User: The target is an SCP2 domain-containing protein from Chloroflexota, and the binder is a 93-residue minibinder.

Target sequence: MPVYQSAEQFYTVMKKVFEGVAQQPEHVDAFMHSNLVVRMNVTNPDAEILLDGRQPPLEVFFGPRPGRANIEIALSADLLHALWMGIESTRQAFFDGRIQTRGNLLKAMPLIEVFLAAERIYPSIARDHGLLDQS

Starting design: SIEELLDLLDPDGSGFGFGIMFLVYEEFLESLKNGEPVNVDKILAKAREAVERGSNKKRFEKLDMLEEAYEEDPDAVEELIEKIVRYFERFSQ

Backbone model:
Amino acid sequence: MPVYQSAEQFYTVMKKVFEGVAQQPEHVDAFMHSNLVVRMNVTNPDAEILLDGRQPPLEVFFGPRPGRANIEIALSADLLHALWMGIESTRQAFFDGRIQTRGNLLKAMPLIEVFLAAERIYPSIARDHGLLDQS
Amino acid sequence: SIEELLDLLDPDGSGFGFGIMFLVYEEFLESLKNGEPVNVDKILAKAREAVERGSNKKRFEKLDMLEEAYEEDPDAVEELIEKIVRYFERFSQ
């Protein structure tokens, strides 16, 4: 059963996540000076997120968006939830091929800190949006 | 060579290189905690465990190539790992 019932629900949660990430400048500073543009292609539901790391402040765009991205990442919304909940290992998901990537590996390192920042705050946001409780 | 290693780790939709980067990051954090240098043998052993837990046969091929490269030219593989570690050291500033 999908964690997210619609792209609208997914974007609502992701907006909260990246708002929280942006409030952690020590964890996003490297990305904002990296000159990276990262596109996340999500399935189940179909969704797109673009992270603009070309200059402060961190800008994040939700929904289909034309333009170039240096790095593309593809995964399901269920997997993203499991990774940021700590239920699944991120490295194992990469080794299993459950996350597809395109782009220069060495340039992508600032993105890792952004994703770790998201992981730290995601469980409380997911709880606030009813993604954990059946009560 | 280092170019061959970079081609192996520069994913063309594979995710293998990102898996390696996450393992290096985890070993870097342990290195900060215990004061020991990052250990490439340990990284490769953990990568083997992760690939064996999965079922993706392309991952076995990539890992076998990396392990063979390490046996044949350990300095090249260590240089690649050091490049990744130096990036993470900048984070810790």

How does this design sit?

Model: Every structure and effect here comes from a computed prediction of the interface, not from measurement. The binder's second helix lays Phe18, Met21 and Phe22 on a hydrophobic patch that includes target Phe94, Leu105 and Ile112, while its Glu26 forms a salt bridge with target Arg91. Several binder side chains surround target Phe95, and the fifth helix covers target Leu106, Met109 and Pro110. In a binder loop, Gly13 makes a backbone hydrogen bond with target Thr101.

User: Take the starting design as the template. Binder Gly15 grazes target Phe94, Ile99 and Thr101, and Phe18 rests on target Phe94, Thr101, Leu105 and Ala108. Might the G15E, F18E mutant be expected to bind more poorly?

Model: Yes, far poorer binding is expected, with no reliable placement on the target. Burying a carboxylate in the greasy site of Phe18 is probably costly, though the mutations come together.

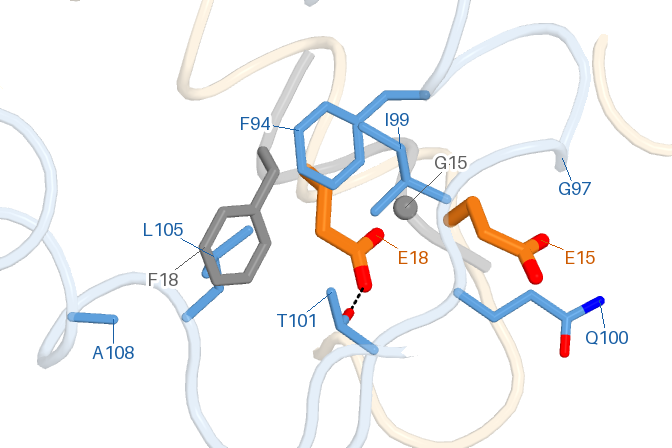
F18E and G15E near target Phe94, Thr101 and Leu105, with old side chains gray, new ones orange and target residues blue. Each close-up shows one of several predicted models, with close polar atoms joined by dashes; the discussion ignores those that don't recur across predictions.

User: Binder Leu23 touches target Arg91, and Ile84 touches target Met109. How does L23F with I84L fare against the template?

Model: It is predicted to fare far worse, and its position is uncertain. Both mutations stay hydrophobic, so shape may be the trouble, but no contacts are available to confirm that.

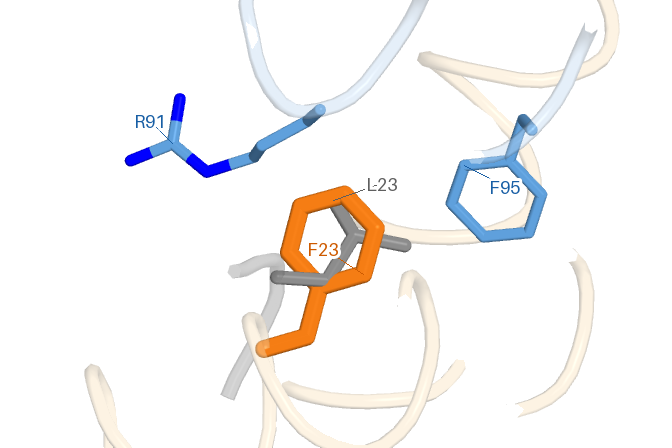
L23F beside target Arg91 and Phe95.

User: Binder Gly17 skims target Leu105, Leu23 meets target Arg91, and Tyr87 covers target Met109 and Pro110. After G17V, L23I and Y87M, is binding up, down or flat?

Model: Down, in the prediction. Ile23 adds target Phe95 and Val17 still only skims, but Met87 loses target Pro110. Binder Ala47 and Phe91 also let go of target Phe95 and Glu113, respectively. Thinner packing may explain the drop.

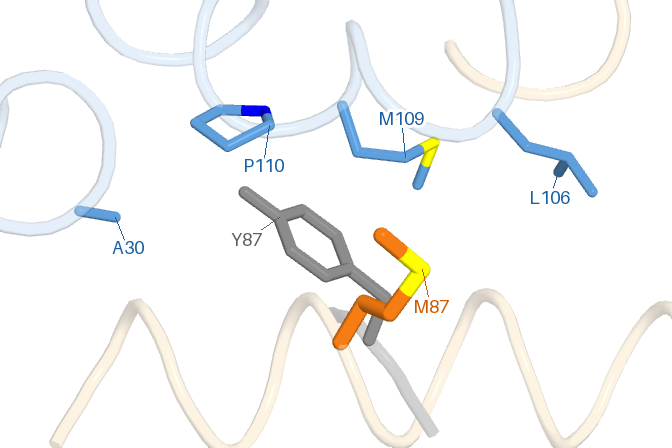
Y87M with target Leu106, Met109 and Pro110.

User: Binder Gly19 lies close to target Arg91, Phe94 and Phe95, and Phe22 sits against target Thr90, Arg91, Phe94 and Ile112. Might G19F with F22L weaken binding?

Model: Yes, a large loss is predicted, without a dependable pose. A ring at 19 may crowd the spot where the helix nears the target, while leucine may underfill the site at 22.

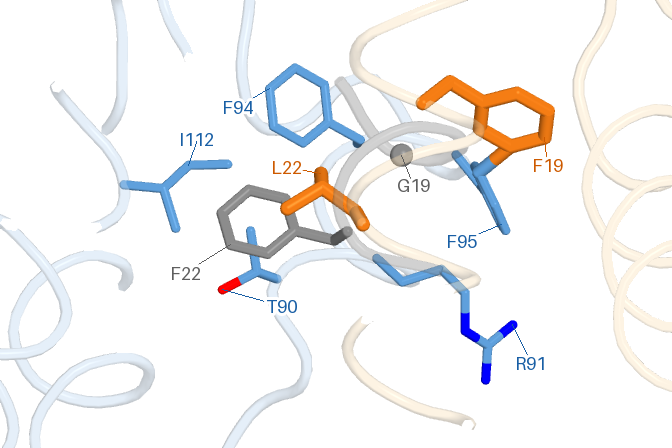
F22L and G19F near target Arg91, Phe94, Phe95 and Ile112.

User: In the binder loop, Asp10 brushes target Gly103, Gly13 bonds to target Thr101, and Gly15 grazes that same strand. How does the D10H, G13T, G15W mutant compare?

Model: Its predicted binding is much worse, and no convincing complex emerges. Glycine allows backbone angles that other residues resist, so replacing both may distort the loop.

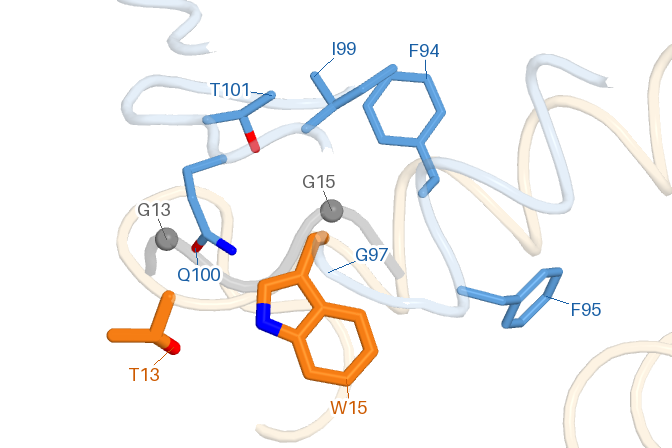
G15W and G13T by target Ile99, Gln100 and Thr101.

User: Binder Gly17 and Phe18 both meet target Leu105, the glycine only lightly, and Tyr87 lies over target Met109 and Pro110. Up, down or flat after G17H, F18V and Y87F?

Model: Sharply down, as modelled, with the docking unresolved. Valine keeps position 18 hydrophobic but probably lacks the ring's reach, and histidine may crowd position 17.

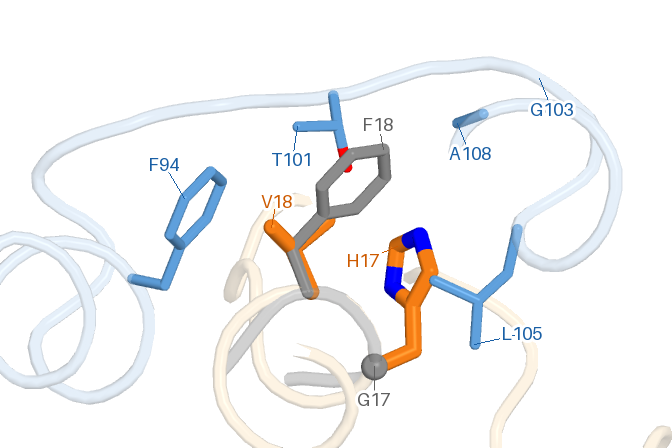
F18V and G17H, overlaid on the earlier pose, with target Phe94, Thr101 and Leu105.

User: Binder Arg59 leans on target Phe95 and hydrogen-bonds to the backbone of target Phe94 and Phe95. Might R59H, with Y87F at the ring over target Met109 and Pro110, bind more poorly?

Model: No, it should bind better by the prediction, and it becomes the template. His59 stays on target Phe95 without those hydrogen bonds, and Phe87 keeps only target Met109. Binder Ala47 also leaves target Phe95, so the contacts don't explain the gain. It does suggest that Y87F was not the previous mutant's main problem.

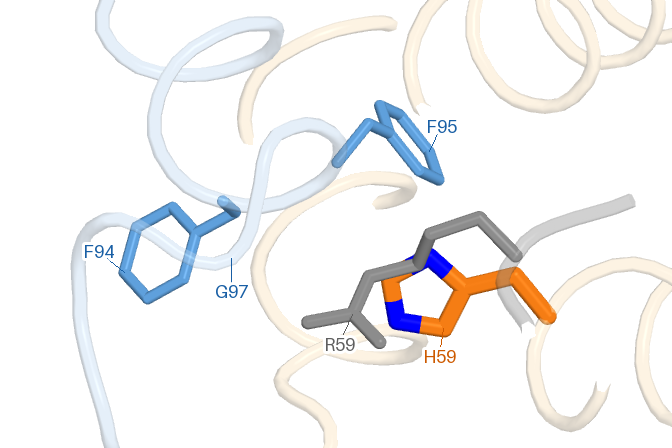
R59H beside target Phe94, Phe95 and Gly97.

User: Here binder Met21 touches target Leu105, Met109 and Ile112, and binder Phe91 touches target Glu113. How does M21P with F91A fare?

Model: Far worse in the prediction, which cannot place it confidently. Proline lacks the backbone NH that a helix needs, and alanine removes a broad packing surface. Either could be responsible.

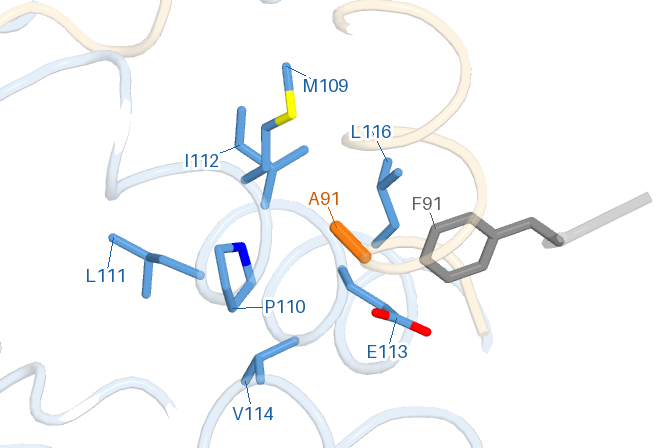
F91A, overlaid on the earlier pose, near target Met109, Pro110 and Glu113.

User: Binder Leu23 rests on target Arg91, and Phe87 on target Met109. Up, down or flat with L23Y and F87V?

Model: Predicted binding goes far down, with no trustworthy pose. Both aromatic replacements at 23 now accompany large losses, hinting at limited room, though the short, branched valine at 87 may also hurt.

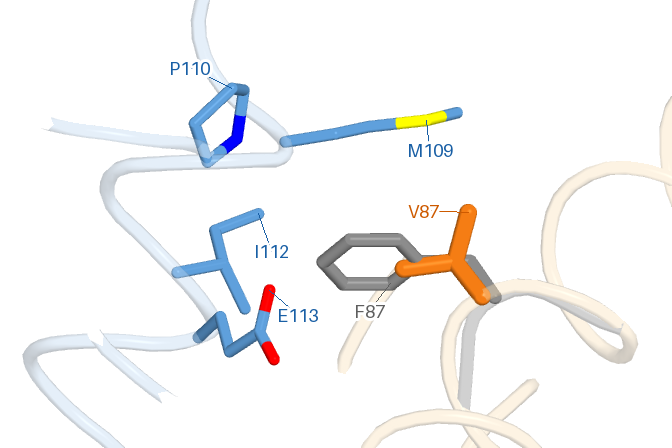
F87V, overlaid on the earlier pose, with target Met109, Pro110 and Ile112.

User: Binder Phe18 fills the patch around target Phe94 and Leu105, while Lys46 hardly reaches target Arg91. Might F18R with K46M bind more poorly?

Model: Yes, much weaker binding is expected, and the arrangement is uncertain. Acidic, smaller and basic replacements at 18 all appear in poor mutants, which suggests the site wants a large nonpolar group.

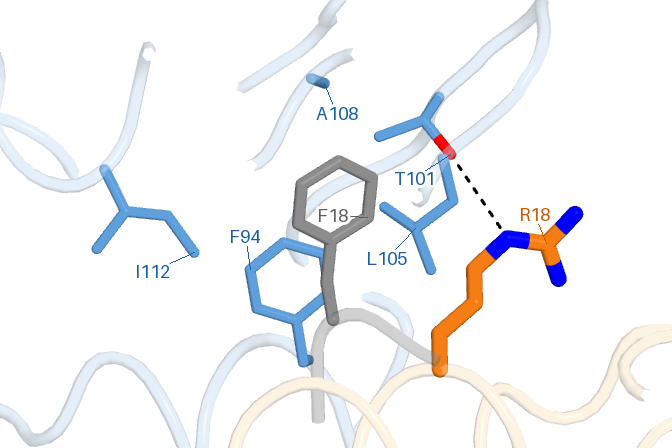
F18R among target Phe94, Thr101, Leu105 and Ala108.

User: Binder Glu26 pairs with target Arg91, and His59 lies on target Phe95. How does the E26W, H59W mutant compare?

Model: It is computed to fare far worse, with no settled binding mode. Tryptophan at 26 cannot make the salt bridge, and at 59 it may be too bulky.

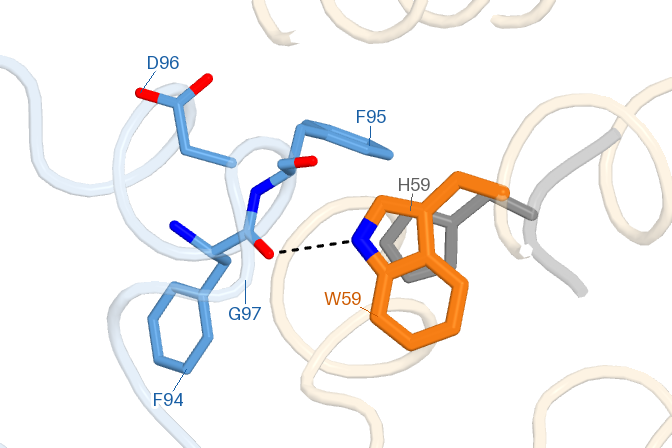
H59W near target Phe94, Phe95 and Asp96.

User: Binder Phe22 contacts target Thr90, Arg91, Phe94 and Ile112. Ala50 touches target Phe95 and bonds through its backbone to target Gln92. Up, down or flat after F22W and A50S?

Model: Up, according to the prediction, and both mutations join the template. Trp22 trades target Phe94 for Leu116, and Ser50 keeps its contacts while adding a hydrogen bond to target Gln92. The wider ring and the hydroxyl could each contribute.

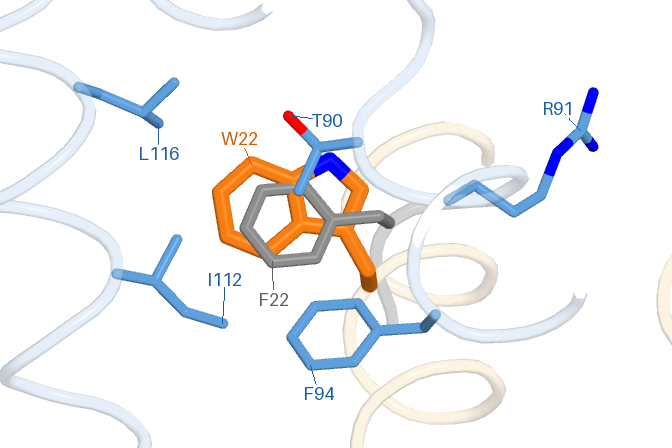
F22W with target Thr90, Arg91, Phe94, Ile112 and Leu116.

User: Binder Val51 touches target Phe95, and Phe88 touches target Ile112. Might V51L with F88Q bind more poorly?

Model: No, predicted binding is similar, so the template stays. Leu51 holds target Phe95, while Gln88 shifts to target Met109 and Pro110 and hydrogen-bonds to Glu113. Binder Trp22 regains target Phe94, but Met21 loses target Met109 and Ile112. These and other shifts seem to cancel.

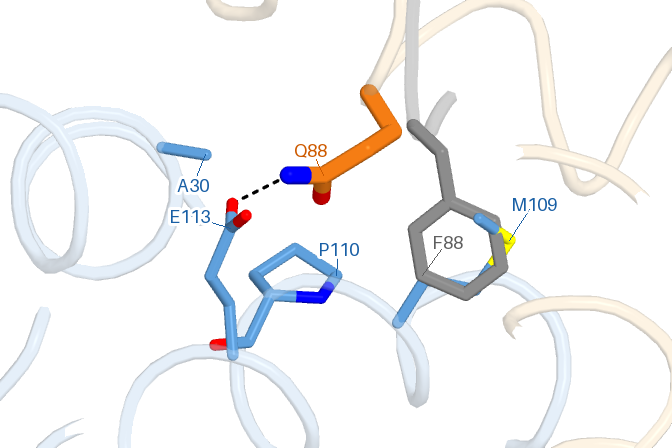
F88Q, with the old binder overlaid on the new pose, near target Met109, Pro110 and Glu113.

User: Binder Phe16 lies against target Phe95, Gly19 just brushes it, and Phe87 now covers target Met109 and Pro110. How do F16Y, G19K and F87Y fare together?

Model: Far worse, as predicted, and without a credible pose. Tyr87 is compatible with docking in the starting design, so suspicion falls more on the other mutations. As with phenylalanine, there may be no room for lysine at 19.

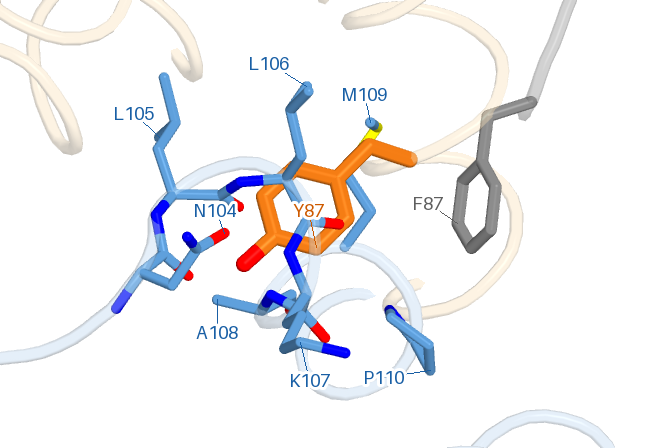
F87Y, overlaid on the earlier pose, by target Leu106, Met109 and Pro110.

User: Binder Asp10 has no lasting target contact here, and Gly54 grazes target Gln92, Phe95 and Asp96. Up, down or flat after D10E and G54S?

Model: The prediction is up, and this is the new template. Glu10 hydrogen-bonds to the backbone of target Leu105. Ser54 bonds to the backbone of target Phe95 and rests on Asp96, while binder Pro11 gains target Thr101. The longer acid and the added hydroxyl plausibly help anchor both loops.

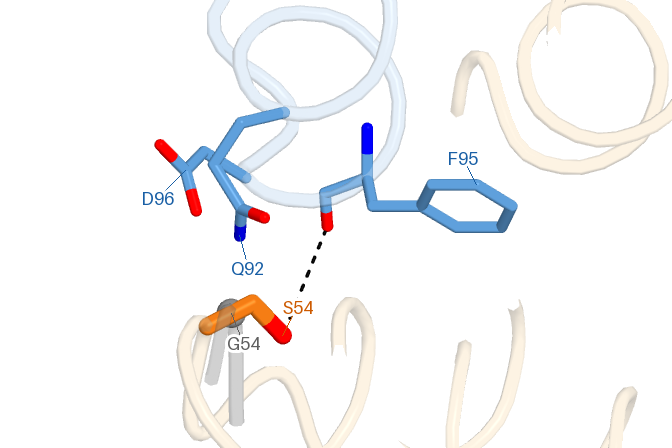
G54S beside target Gln92, Phe95 and Asp96.

User: Binder Gly15 still skims target Phe94, Ile99 and Thr101, and Lys46 skims target Arg91. Might G15E with K46L bind more poorly?

Model: Yes, poorer binding is expected. Leu46 remains marginal and Glu15 reaches target Gln100, but binder Pro11 loses target Thr101, Arg102 and Gly103, suggesting a displaced loop. That it still docks points toward F18E as the greater problem in the first mutant, although the templates differ.

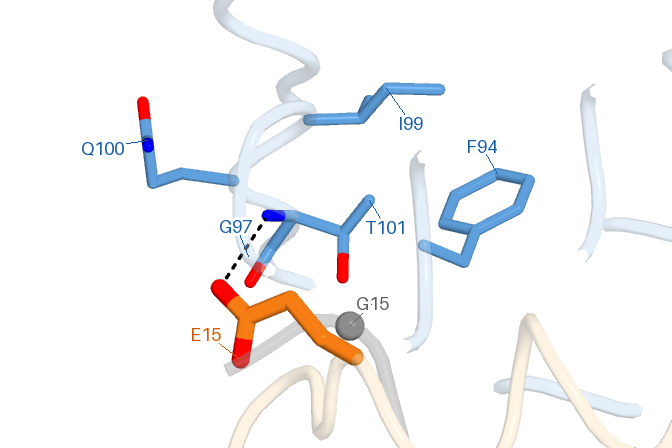
G15E near target Ile99, Gln100 and Thr101.

User: Binder Lys46 is barely at target Arg91, Ile84 touches target Met109, and Phe87 covers target Met109 and Pro110. How does the K46L, I84A, F87L mutant compare?

Model: It is predicted to fare better, and all three mutations carry forward. Leu46 changes little, Ala84 makes no stable contact, Leu87 moves to target Leu106, and binder Met21 loses target Ile112. Smaller side chains might let the fifth helix settle differently, but the contacts give no clear reason. Since K46L appears here too, G15E is the likelier cause of the previous loss.

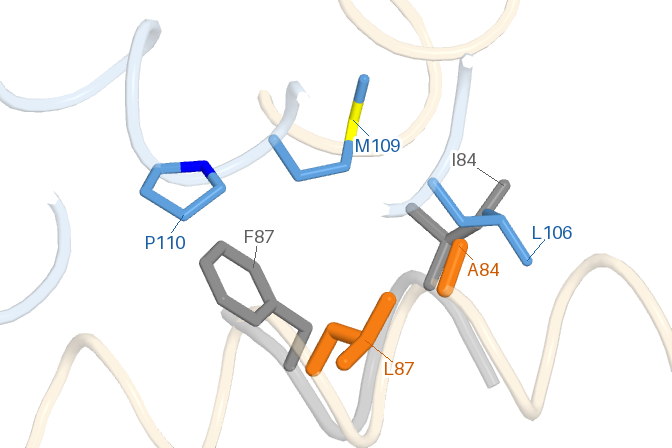
F87L and I84A with target Leu106, Met109 and Pro110.

User: Binder Leu6 rests on target Leu106, and Ile20 on target Phe95. Up, down or flat after L6I and I20V?

Model: Flat in the prediction, so the template is unchanged. Ile6 only grazes target Leu106, and Val20 keeps target Phe95. These positions seem to tolerate modest aliphatic changes.

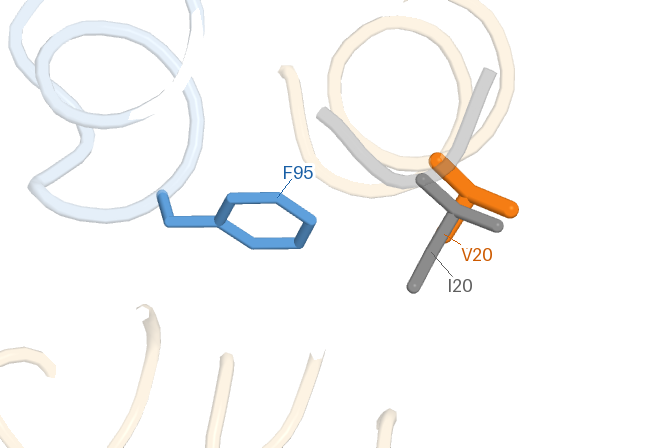
I20V against target Phe95.

User: Which design comes out best overall?

Model: The one carrying D10E, F22W, K46L, A50S, G54S, R59H, I84A and Y87L relative to the start. It is predicted to bind far better than the starting design, with a confidently modelled interface.

Final design: SIEELLDLLEPDGSGFGFGIMWLVYEEFLESLKNGEPVNVDKILALARESVERSSNKKHFEKLDMLEEAYEEDPDAVEELIEKAVRLFERFSQ

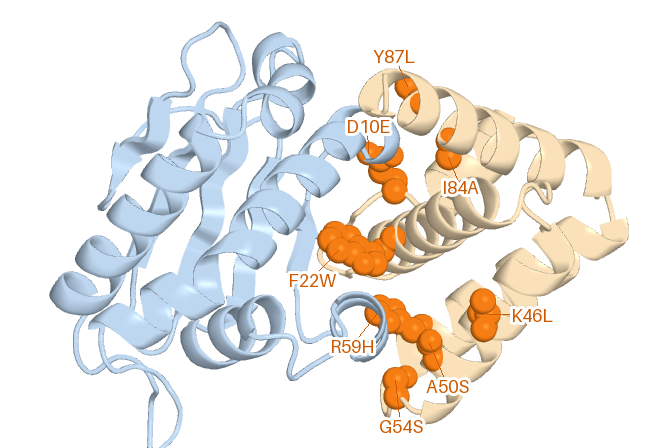
The final complex, with the target pale blue, the binder pale orange and side chains that differ from the start as orange spheres.

User: So what does this target want from a binder?

Model: The predictions favor large hydrophobic side chains on the second helix. Binder Phe18 covers target Phe94, Leu105 and Ala108, Met21 meets target Leu105 and Met109, and Trp22 spans target Thr90, Arg91, Phe94, Ile112, Phe115 and Leu116. Target Phe95 is enclosed by binder Phe16, Ile20, Leu23, Val51 and His59.

At the rim, they favor binder Glu26 opposite target Arg91, serines at 50 and 54 near target Gln92 and Asp96, and a glycine-rich loop bonding to target Thr101. Glu10 also comes with a gain, though its hydrogen bond does not persist in the final model. On the fifth helix, Ala84 and Leu87 are favored together, with binder Phe88 and Phe91 covering target Met109.

Since every mutant combines mutations, the cautions are inferences. The predictions disfavor charged or small residues at binder position 18, side chains at 15 and 19, aromatic rings at 23, proline at 21, and giving up the acid at 26.